# Side-chain swaps in a minibinder against a hemerythrin-like domain

The target is a hemerythrin-like domain-containing protein from Chloroflexota. The binding site is a largely helical surface, and the starting binder, 65 residues long, meets it with two helices joined by a loop.

Target sequence: MERDPRLRRLSEEHHHGLAFALRIERELPEADDEALGELYADLLRFWTRGLLPHFHTESECLLARLMRHTGPDDRRVRRLLRDHVGMEALVAWMRDNEGNPRARREALMLFGESLRSHIRWEERTFFEALQDTLKDEELDAAGGEIEERLPKPTRVPWEAD

Starting binder: SRRRRRFRRFLRAMRRVLRDVALEFFREIFSNEPVPELIPGLEDYLDKVVEKYGEPFSSLYKKFL

Co-folded model of the target and the binder:
Amino acid sequence: MERDPRLRRLSEEHHHGLAFALRIERELPEADDEALGELYADLLRFWTRGLLPHFHTESECLLARLMRHTGPDDRRVRRLLRDHVGMEALVAWMRDNEGNPRARREALMLFGESLRSHIRWEERTFFEALQDTLKDEELDAAGGEIEERLPKPTRVPWEAD
Amino acid sequence: SRRRRRFRRFLRAMRRVLRDVALEFFREIFSNEPVPELIPGLEDYLDKVVEKYGEPFSSLYKKFL
């Protein structure tokens, strides 16, 4: 089943997120310090180039419109905010704590689990709620804003320059 | 004014929701583990993110009121 075209750009970015979450799951258990450092460097590139702009776009273009219909206490509003706040805090923590590789490994594992769960929830629940709740003109406007903010990248978002 | 009162109610609700969901994230991650020591100081980072997160919604909420 095809995603509503006005949300499709976000679903395309979700492929990168799921791929990175899977990479964390597969690589982290056996990573030595060097592999951990490489994975973390790739995460920071992905975060700054892709995920944080993606989260801001969802909040500013979609969540703000949804809250006009539901208010801020809605379960879907709360879940989106919970996951975005949590993952941002984990990344900020990991930036400041290079000197604690054991705890950084735990934070990275939790980030990967949170990211995978979050993306699956968005596709199954959040995007369906948006399609059911927002008016066509609201989705049209959001879709245009999303396309302006998130142009297609020319390469994988975590690739080293 | 009526619009100003609605905006103030929204801001109070948003601050409450953001603090609540940060606590929910913390508790859910750690509910099965005796775990604040696994990622020392994470709660402080949640607090910092929450403080920043409300401002963009204030602007956007006014736009869509």

The middle of the site is mostly nonpolar, formed by the target's Met67, Leu81, Val85, Ala89, Leu90 and Trp93, with charged residues around it. All structures, and all gains, losses and neutral effects described here, are computational estimates rather than measurements.

Each design makes one swap in the best binder so far, called the reference, and is compared with it. A swap is carried forward only if it improves on the reference.

## The connecting loop and the C-terminus

Taken alone, I39W is predicted to bind the target far less tightly than the starting reference. The binder's loop residue Ile39 packs against the target's Trp93, Glu106 and Ala107, whereas tryptophan finds no lasting contact. The salt bridge from binder Asp20 to target Arg78 also disappears, and first-helix contacts shift. The indole is probably too large for the niche that isoleucine fills.

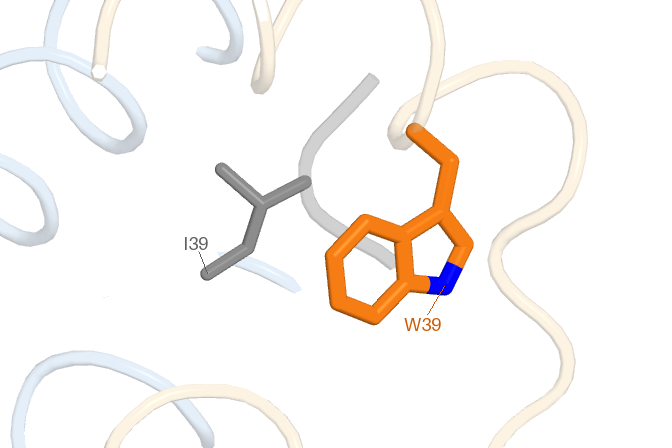
I39W, with the old binder laid onto the new pose and no target residue near enough to draw; close-ups show the old side chain in gray, the new in orange and target residues in blue. In every panel, a dashed line is a polar contact in that particular model; some don't hold up in repeat predictions, and the text doesn't count them.

In the calculations, L65Y appears to boost binding. The binder's terminal leucine only grazes the target's Arg68. Tyrosine packs against that arginine and hydrogen-bonds to the backbone of target Met67 and Arg68, while binder Lys63 gains a salt bridge to target Glu145 but also nears target Arg65. A flat ring with a polar tip plausibly suits this edge, where both an arginine side chain and backbone groups are available. This design becomes the reference.

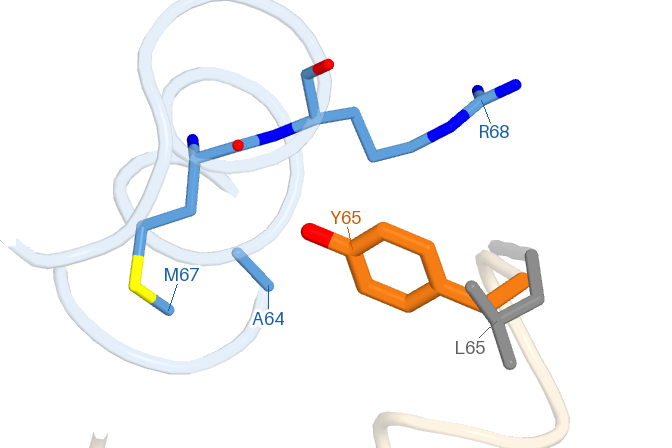
L65Y beside the target's Ala64, Met67 and Arg68.

Should Y65K be made, recognition of the target is expected to deteriorate. Lysine gives up the backbone hydrogen bonds and, like the original leucine, scarcely reaches the target's Arg68. The bridge from binder Lys63 to target Glu145 goes too. Neither flexible side chain reproduces the contacts of the ring, and lysine also brings positive charge toward an arginine. Tyr65 stays.

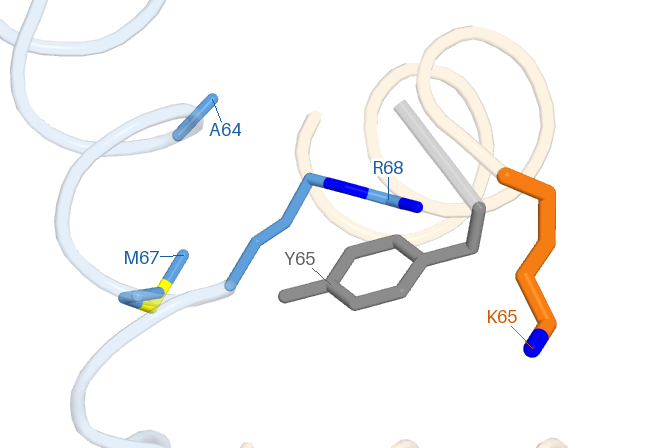
Y65K beside the target's Ala64, Met67 and Arg68.

Versus the reference, L38V is modelled to bind about equally well. Leucine and valine at this loop position both rest against the target's Glu106, so the extra carbon of leucine seems to add little. With no gain, the swap is not kept.

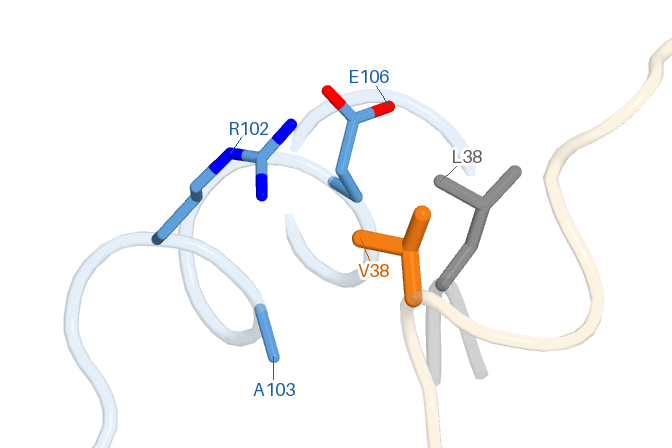
L38V near the target's Arg102, Ala103 and Glu106.

For the E37L variant, the prediction is that binding stays about the same. Neither glutamate nor leucine at this loop position holds a contact with the target, which probably explains why trading charge for a nonpolar group matters so little. Binder Tyr53 gains contacts with target His84 and Glu88, without evident benefit.

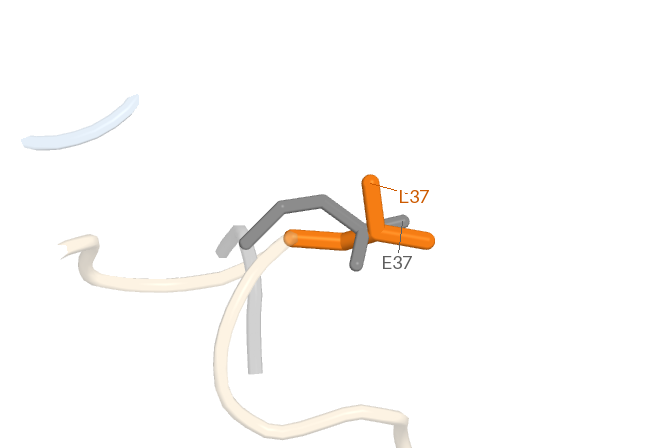
E37L, with no target residue near enough to draw.

## The helices along the middle of the site

The binder bearing L46P is predicted to adhere far worse than the reference. Leu46, in the second helix, lies against the target's Val85 and Ala89; proline reaches only Ala89. Binder Leu42 loses target Ala89, and binder Tyr53 and Phe57 both lose target Leu81. Proline lacks the amide hydrogen that a helix needs, so distortion of the helix may compound the missing packing.

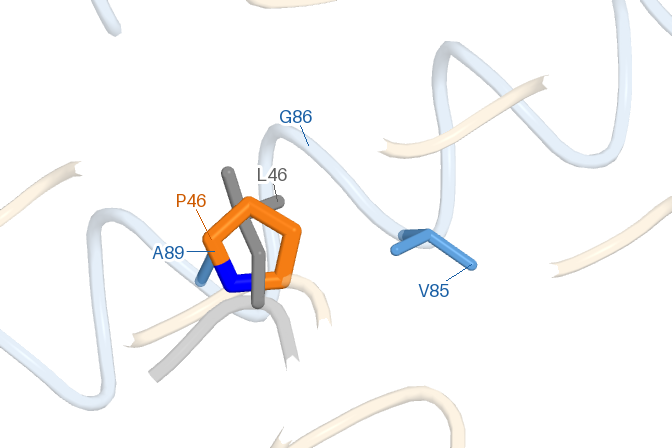
L46P facing the target's Val85, Gly86 and Ala89.

On its own, L46F may well bind less tightly than the reference, according to the prediction. Phenylalanine keeps the target's Ala89 but exchanges Val85 for Gly86, and binder Phe64 loses its backbone hydrogen bond to target Arg68. The penalty is smaller than with proline, but nonpolar character alone is evidently insufficient. The branched shape of leucine probably fits this surface better than a rigid ring.

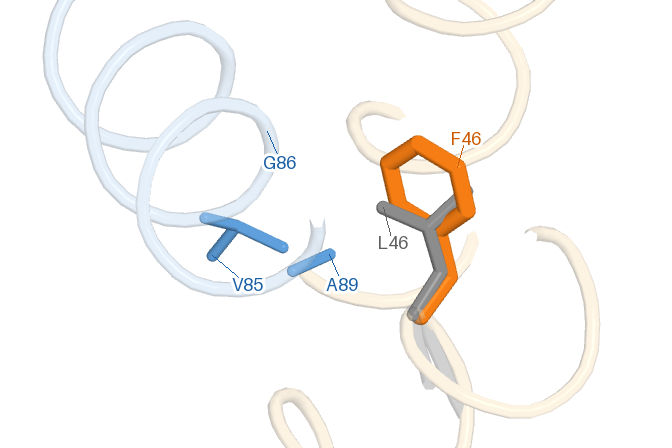
L46F facing the target's Val85, Gly86 and Ala89.

As computed, E24R appears to compromise binding severely. Glu24, in the binder's first helix, forms a salt bridge with the target's Arg78. The swap removes that bridge and puts a positive charge close to the same arginine, with target Arg82 also nearby. Attraction replaced by repulsion is the likely cause.

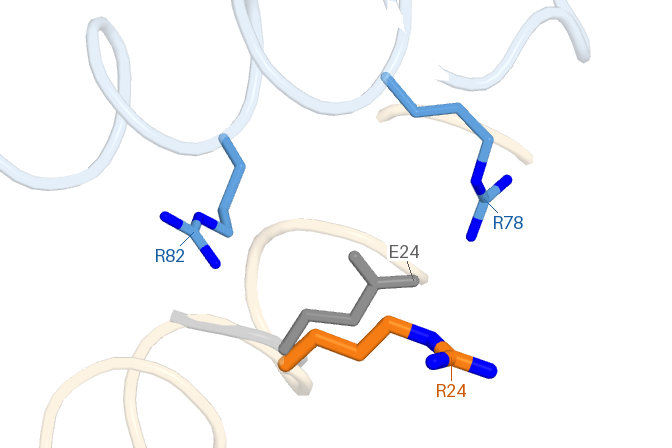
E24R near the target's Arg78 and Arg82.

Should K52I be made, recognition is expected to continue essentially unaltered. Lys52, in the second helix, pairs with the target's Glu88, while isoleucine makes no persistent contact. Binder Tyr53 gains a hydrogen bond to target Ser59. The lost salt bridge seems to be worth little, as is common for ion pairs that compete with water.

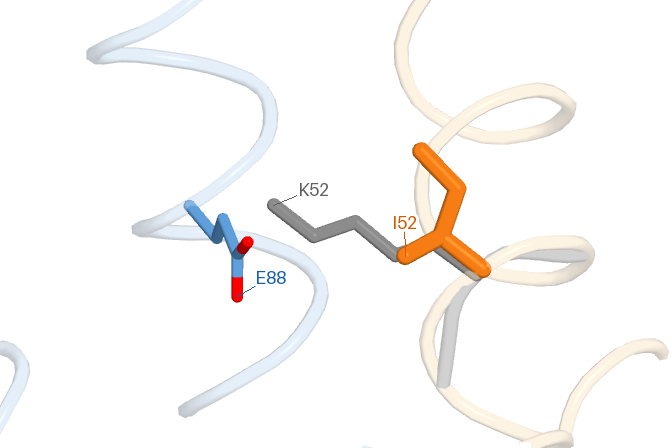
K52I near the target's Glu88.

## The charged rim

Versus the reference, P34R is predicted to bind better. Pro34, in the binder's loop, has no stable contact with the target. Arginine packs against target Leu110 and forms a salt bridge with target Glu113. Its long hydrocarbon stem and charged tip plausibly suit a nonpolar residue beside an acid, extending the interface. The swap is carried forward, and the reference now holds L65Y and P34R.

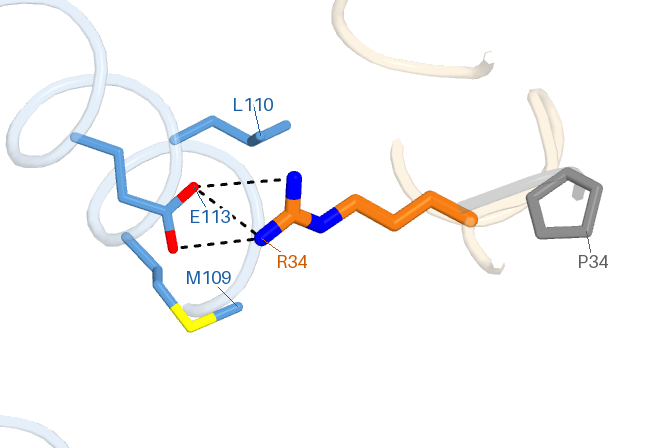
P34R by the target's Met109, Leu110 and Glu113, with the old binder laid onto the new pose.

The picture for K52N is one of roughly unchanged predicted binding. Asparagine, like isoleucine before it, drops the salt bridge to the target's Glu88 and makes no regular contact in its place. That both a polar and a nonpolar replacement are tolerated supports the view that this bridge is dispensable. Lys52 remains.

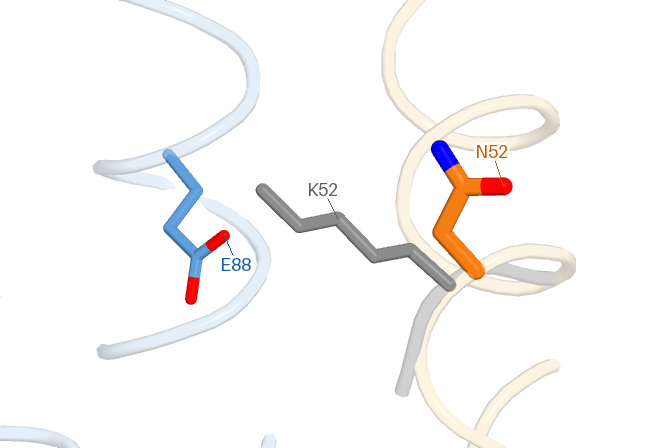
K52N near the target's Glu88.

The binder bearing D20E is expected to hold the target about as well as the reference. Both acids at this first-helix position form a salt bridge with the target's Arg78. The longer glutamate also approaches the like-charged target Asp73, which may offset any advantage of its reach. Asp20 is retained.

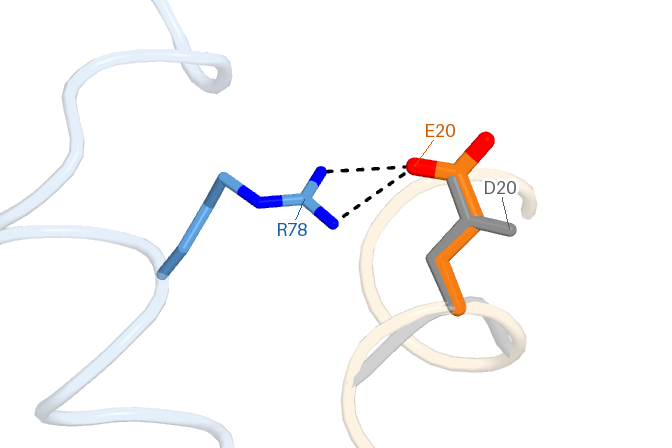
D20E near the target's Arg78.

## The helix faces and their borders

Taken alone, L18V is predicted to bind far less tightly than the reference. Leu18, in the first helix, packs against the target's Leu81. Valine still touches that residue, but the bridge from binder Asp20 to target Arg78 is lost and binder Tyr53 changes partners. The contacts account for the size of the drop only in part. A shorter, β-branched side chain may fill the space less well and is also less favorable in a helix.

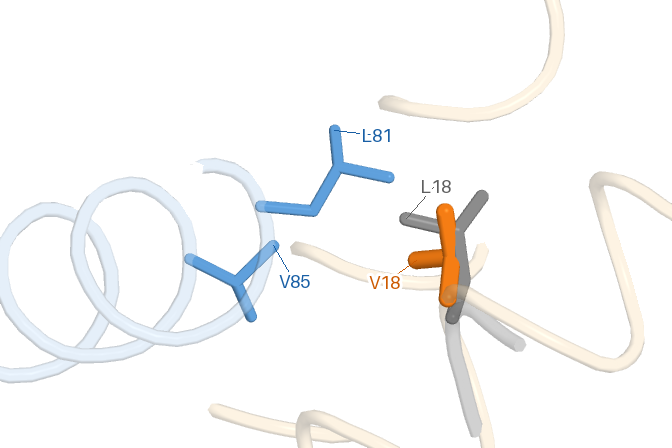
L18V facing the target's Leu81 and Val85.

In the model, L42V appears to compromise binding heavily. Leu42, early in the second helix, spans the target's Ala89, Leu90 and Trp93, whereas valine retains only Trp93. The shorter side chain probably leaves part of this nonpolar patch unfilled. The same shortening was tolerated at binder position 38, where it cost no contact.

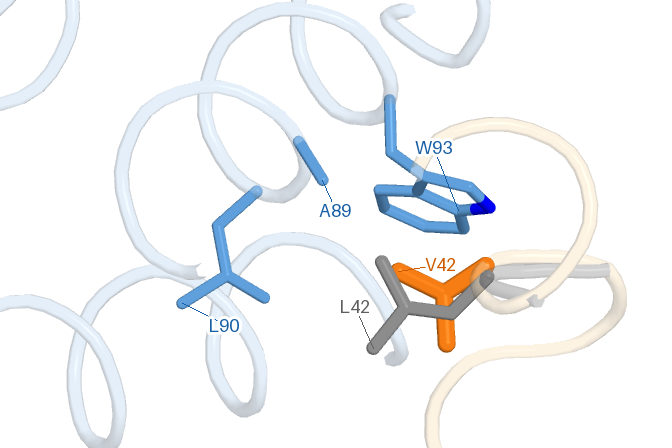
L42V facing the target's Ala89, Leu90 and Trp93.

Should Y45T be made, predicted recognition stays about level. Tyr45, in the second helix, packs against the target's Ala89, Ala92, Trp93 and Asp96 and hydrogen-bonds to the aspartate. Threonine loses Asp96 but keeps the others, and binder Lys52 and Tyr53 lose their polar links to target Glu88. These polar contacts seem to contribute little so long as the nonpolar patch stays covered. The swap is not adopted.

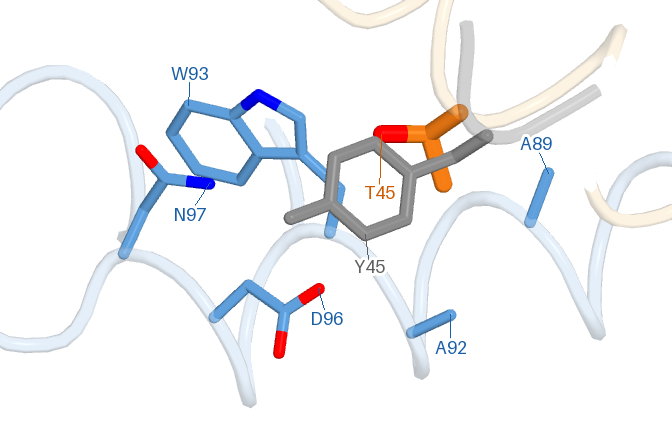
Y45T among the target's Ala89, Ala92, Trp93, Asp96 and Asn97.

Versus the reference, E24D is computed to bind about equally well. Aspartate preserves both the salt bridge to the target's Arg78 and the packing against its Arg82. Together with E24R, this suggests that the sign of the charge matters more here than the length of the side chain. Glu24 stays.

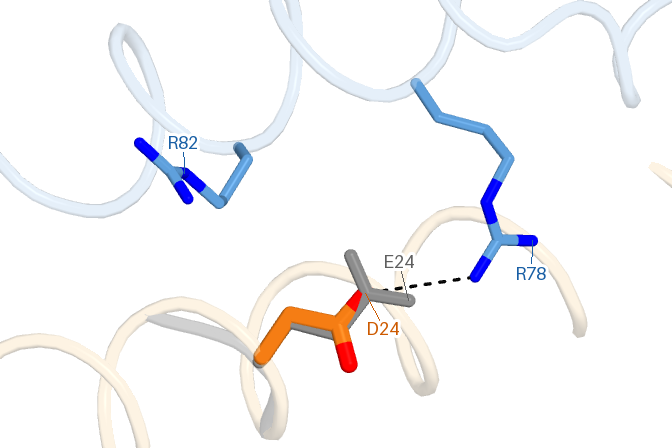
E24D near the target's Arg78 and Arg82.

For the L18Y variant, the forecast is far weaker binding. Tyrosine keeps the target's Leu81 and adds its Val85, but binder Arg16 loses its bridge to target Asp73, and binder Arg34 loses both target Leu110 and Glu113. The larger ring may push the binder out of register. Since smaller valine also fares badly, this position seems to call for the size and shape of leucine.

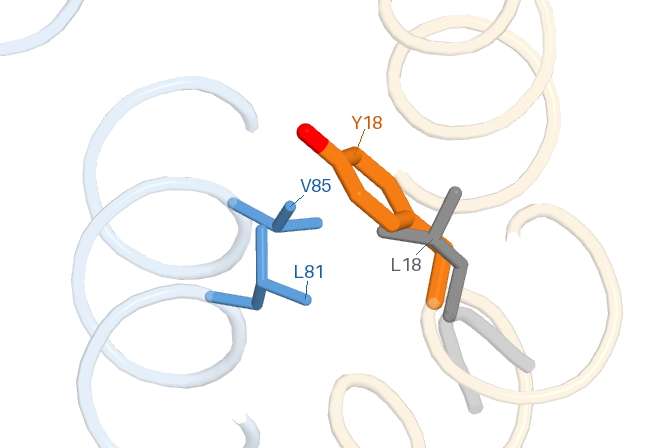
L18Y facing the target's Leu81 and Val85.

The binder bearing L46H is predicted to adhere far worse than the reference. Histidine touches the same target residues as leucine, Val85 and Ala89, although binder Arg34 slips off target Leu110 and the polar links to target Glu88 break. Placing a polar ring against nonpolar side chains probably costs hydration without repaying it. Proline, phenylalanine and histidine thus all fall short of leucine here.

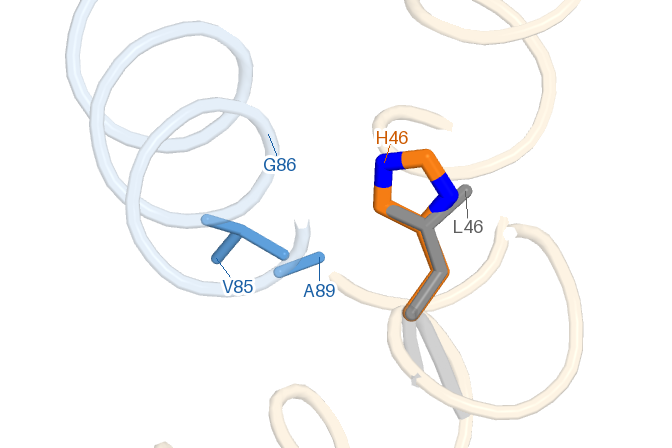
L46H facing the target's Val85, Gly86 and Ala89.

On its own, P56K may well bind more tightly than the reference, the prediction indicates. Pro56, in the second helix, makes no sustained contact with the target. Lysine packs against target Glu60 and forms a salt bridge with it, while binder Tyr53 regains target Leu81 and binder Phe57 regains target Ser59. The new ion pair and the removal of a helical proline could both contribute, and this design cannot separate them. The swap is kept.

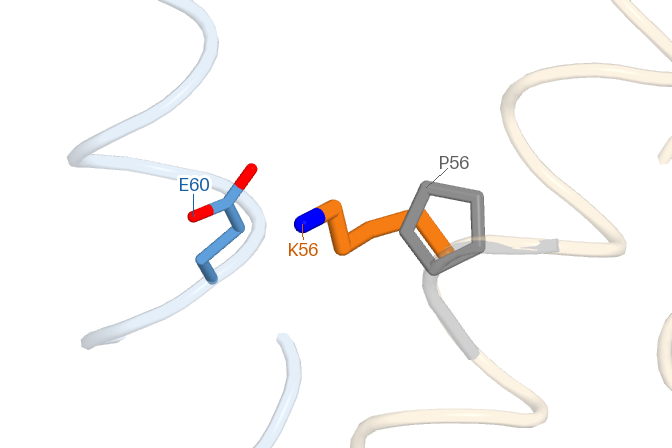
P56K near the target's Glu60.

## The complex as a whole

The best design carries L65Y, P34R and P56K. It is predicted to bind far better than the starting binder, and its interface is modelled with confidence. In this model, binder Tyr65 still packs against target Arg68, though its backbone hydrogen bonds are no longer seen.

Final binder: SRRRRRFRRFLRAMRRVLRDVALEFFREIFSNERVPELIPGLEDYLDKVVEKYGEKFSSLYKKFY

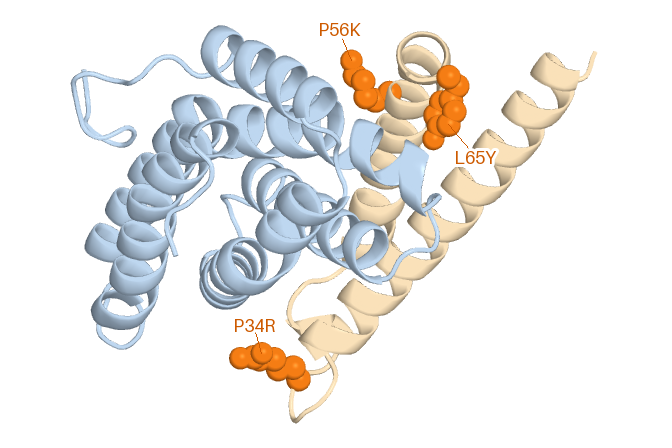
The whole final complex, with the target in pale blue, the binder in pale orange and the side chains that differ from the start as orange spheres.

## What the target asks of a binder

The predictions favor closely fitted aliphatic side chains in the middle of the interface: binder Leu18 on target Leu81, Leu46 on target Val85 and Ala89, Leu42 on target Ala89 and Leu90, and Ile39 among target Trp93, Glu106 and Ala107. Binder Val21, Phe25, Val49, Tyr53, Phe57 and Phe64 also pack against the target, but their requirements are untested.

Around this center, the predictions favor an acid of either length at binder position 24, facing target Arg78, and accept either acid at position 20. The computed gains come from positions that initially make little or no contact: arginine at 34 for target Leu110 and Glu113, lysine at 56 for target Glu60, and tyrosine at 65 for target Arg68. Binder positions 37, 38, 45 and 52 tolerate the replacements tried, so not every modelled salt bridge or hydrogen bond is needed.

The predictions argue against large rings at binder positions 18, 39 and 46, shortening Leu18 or Leu42 to valine, proline or histidine at 46, and positive charge at 24 or 65, where it faces the target's arginines.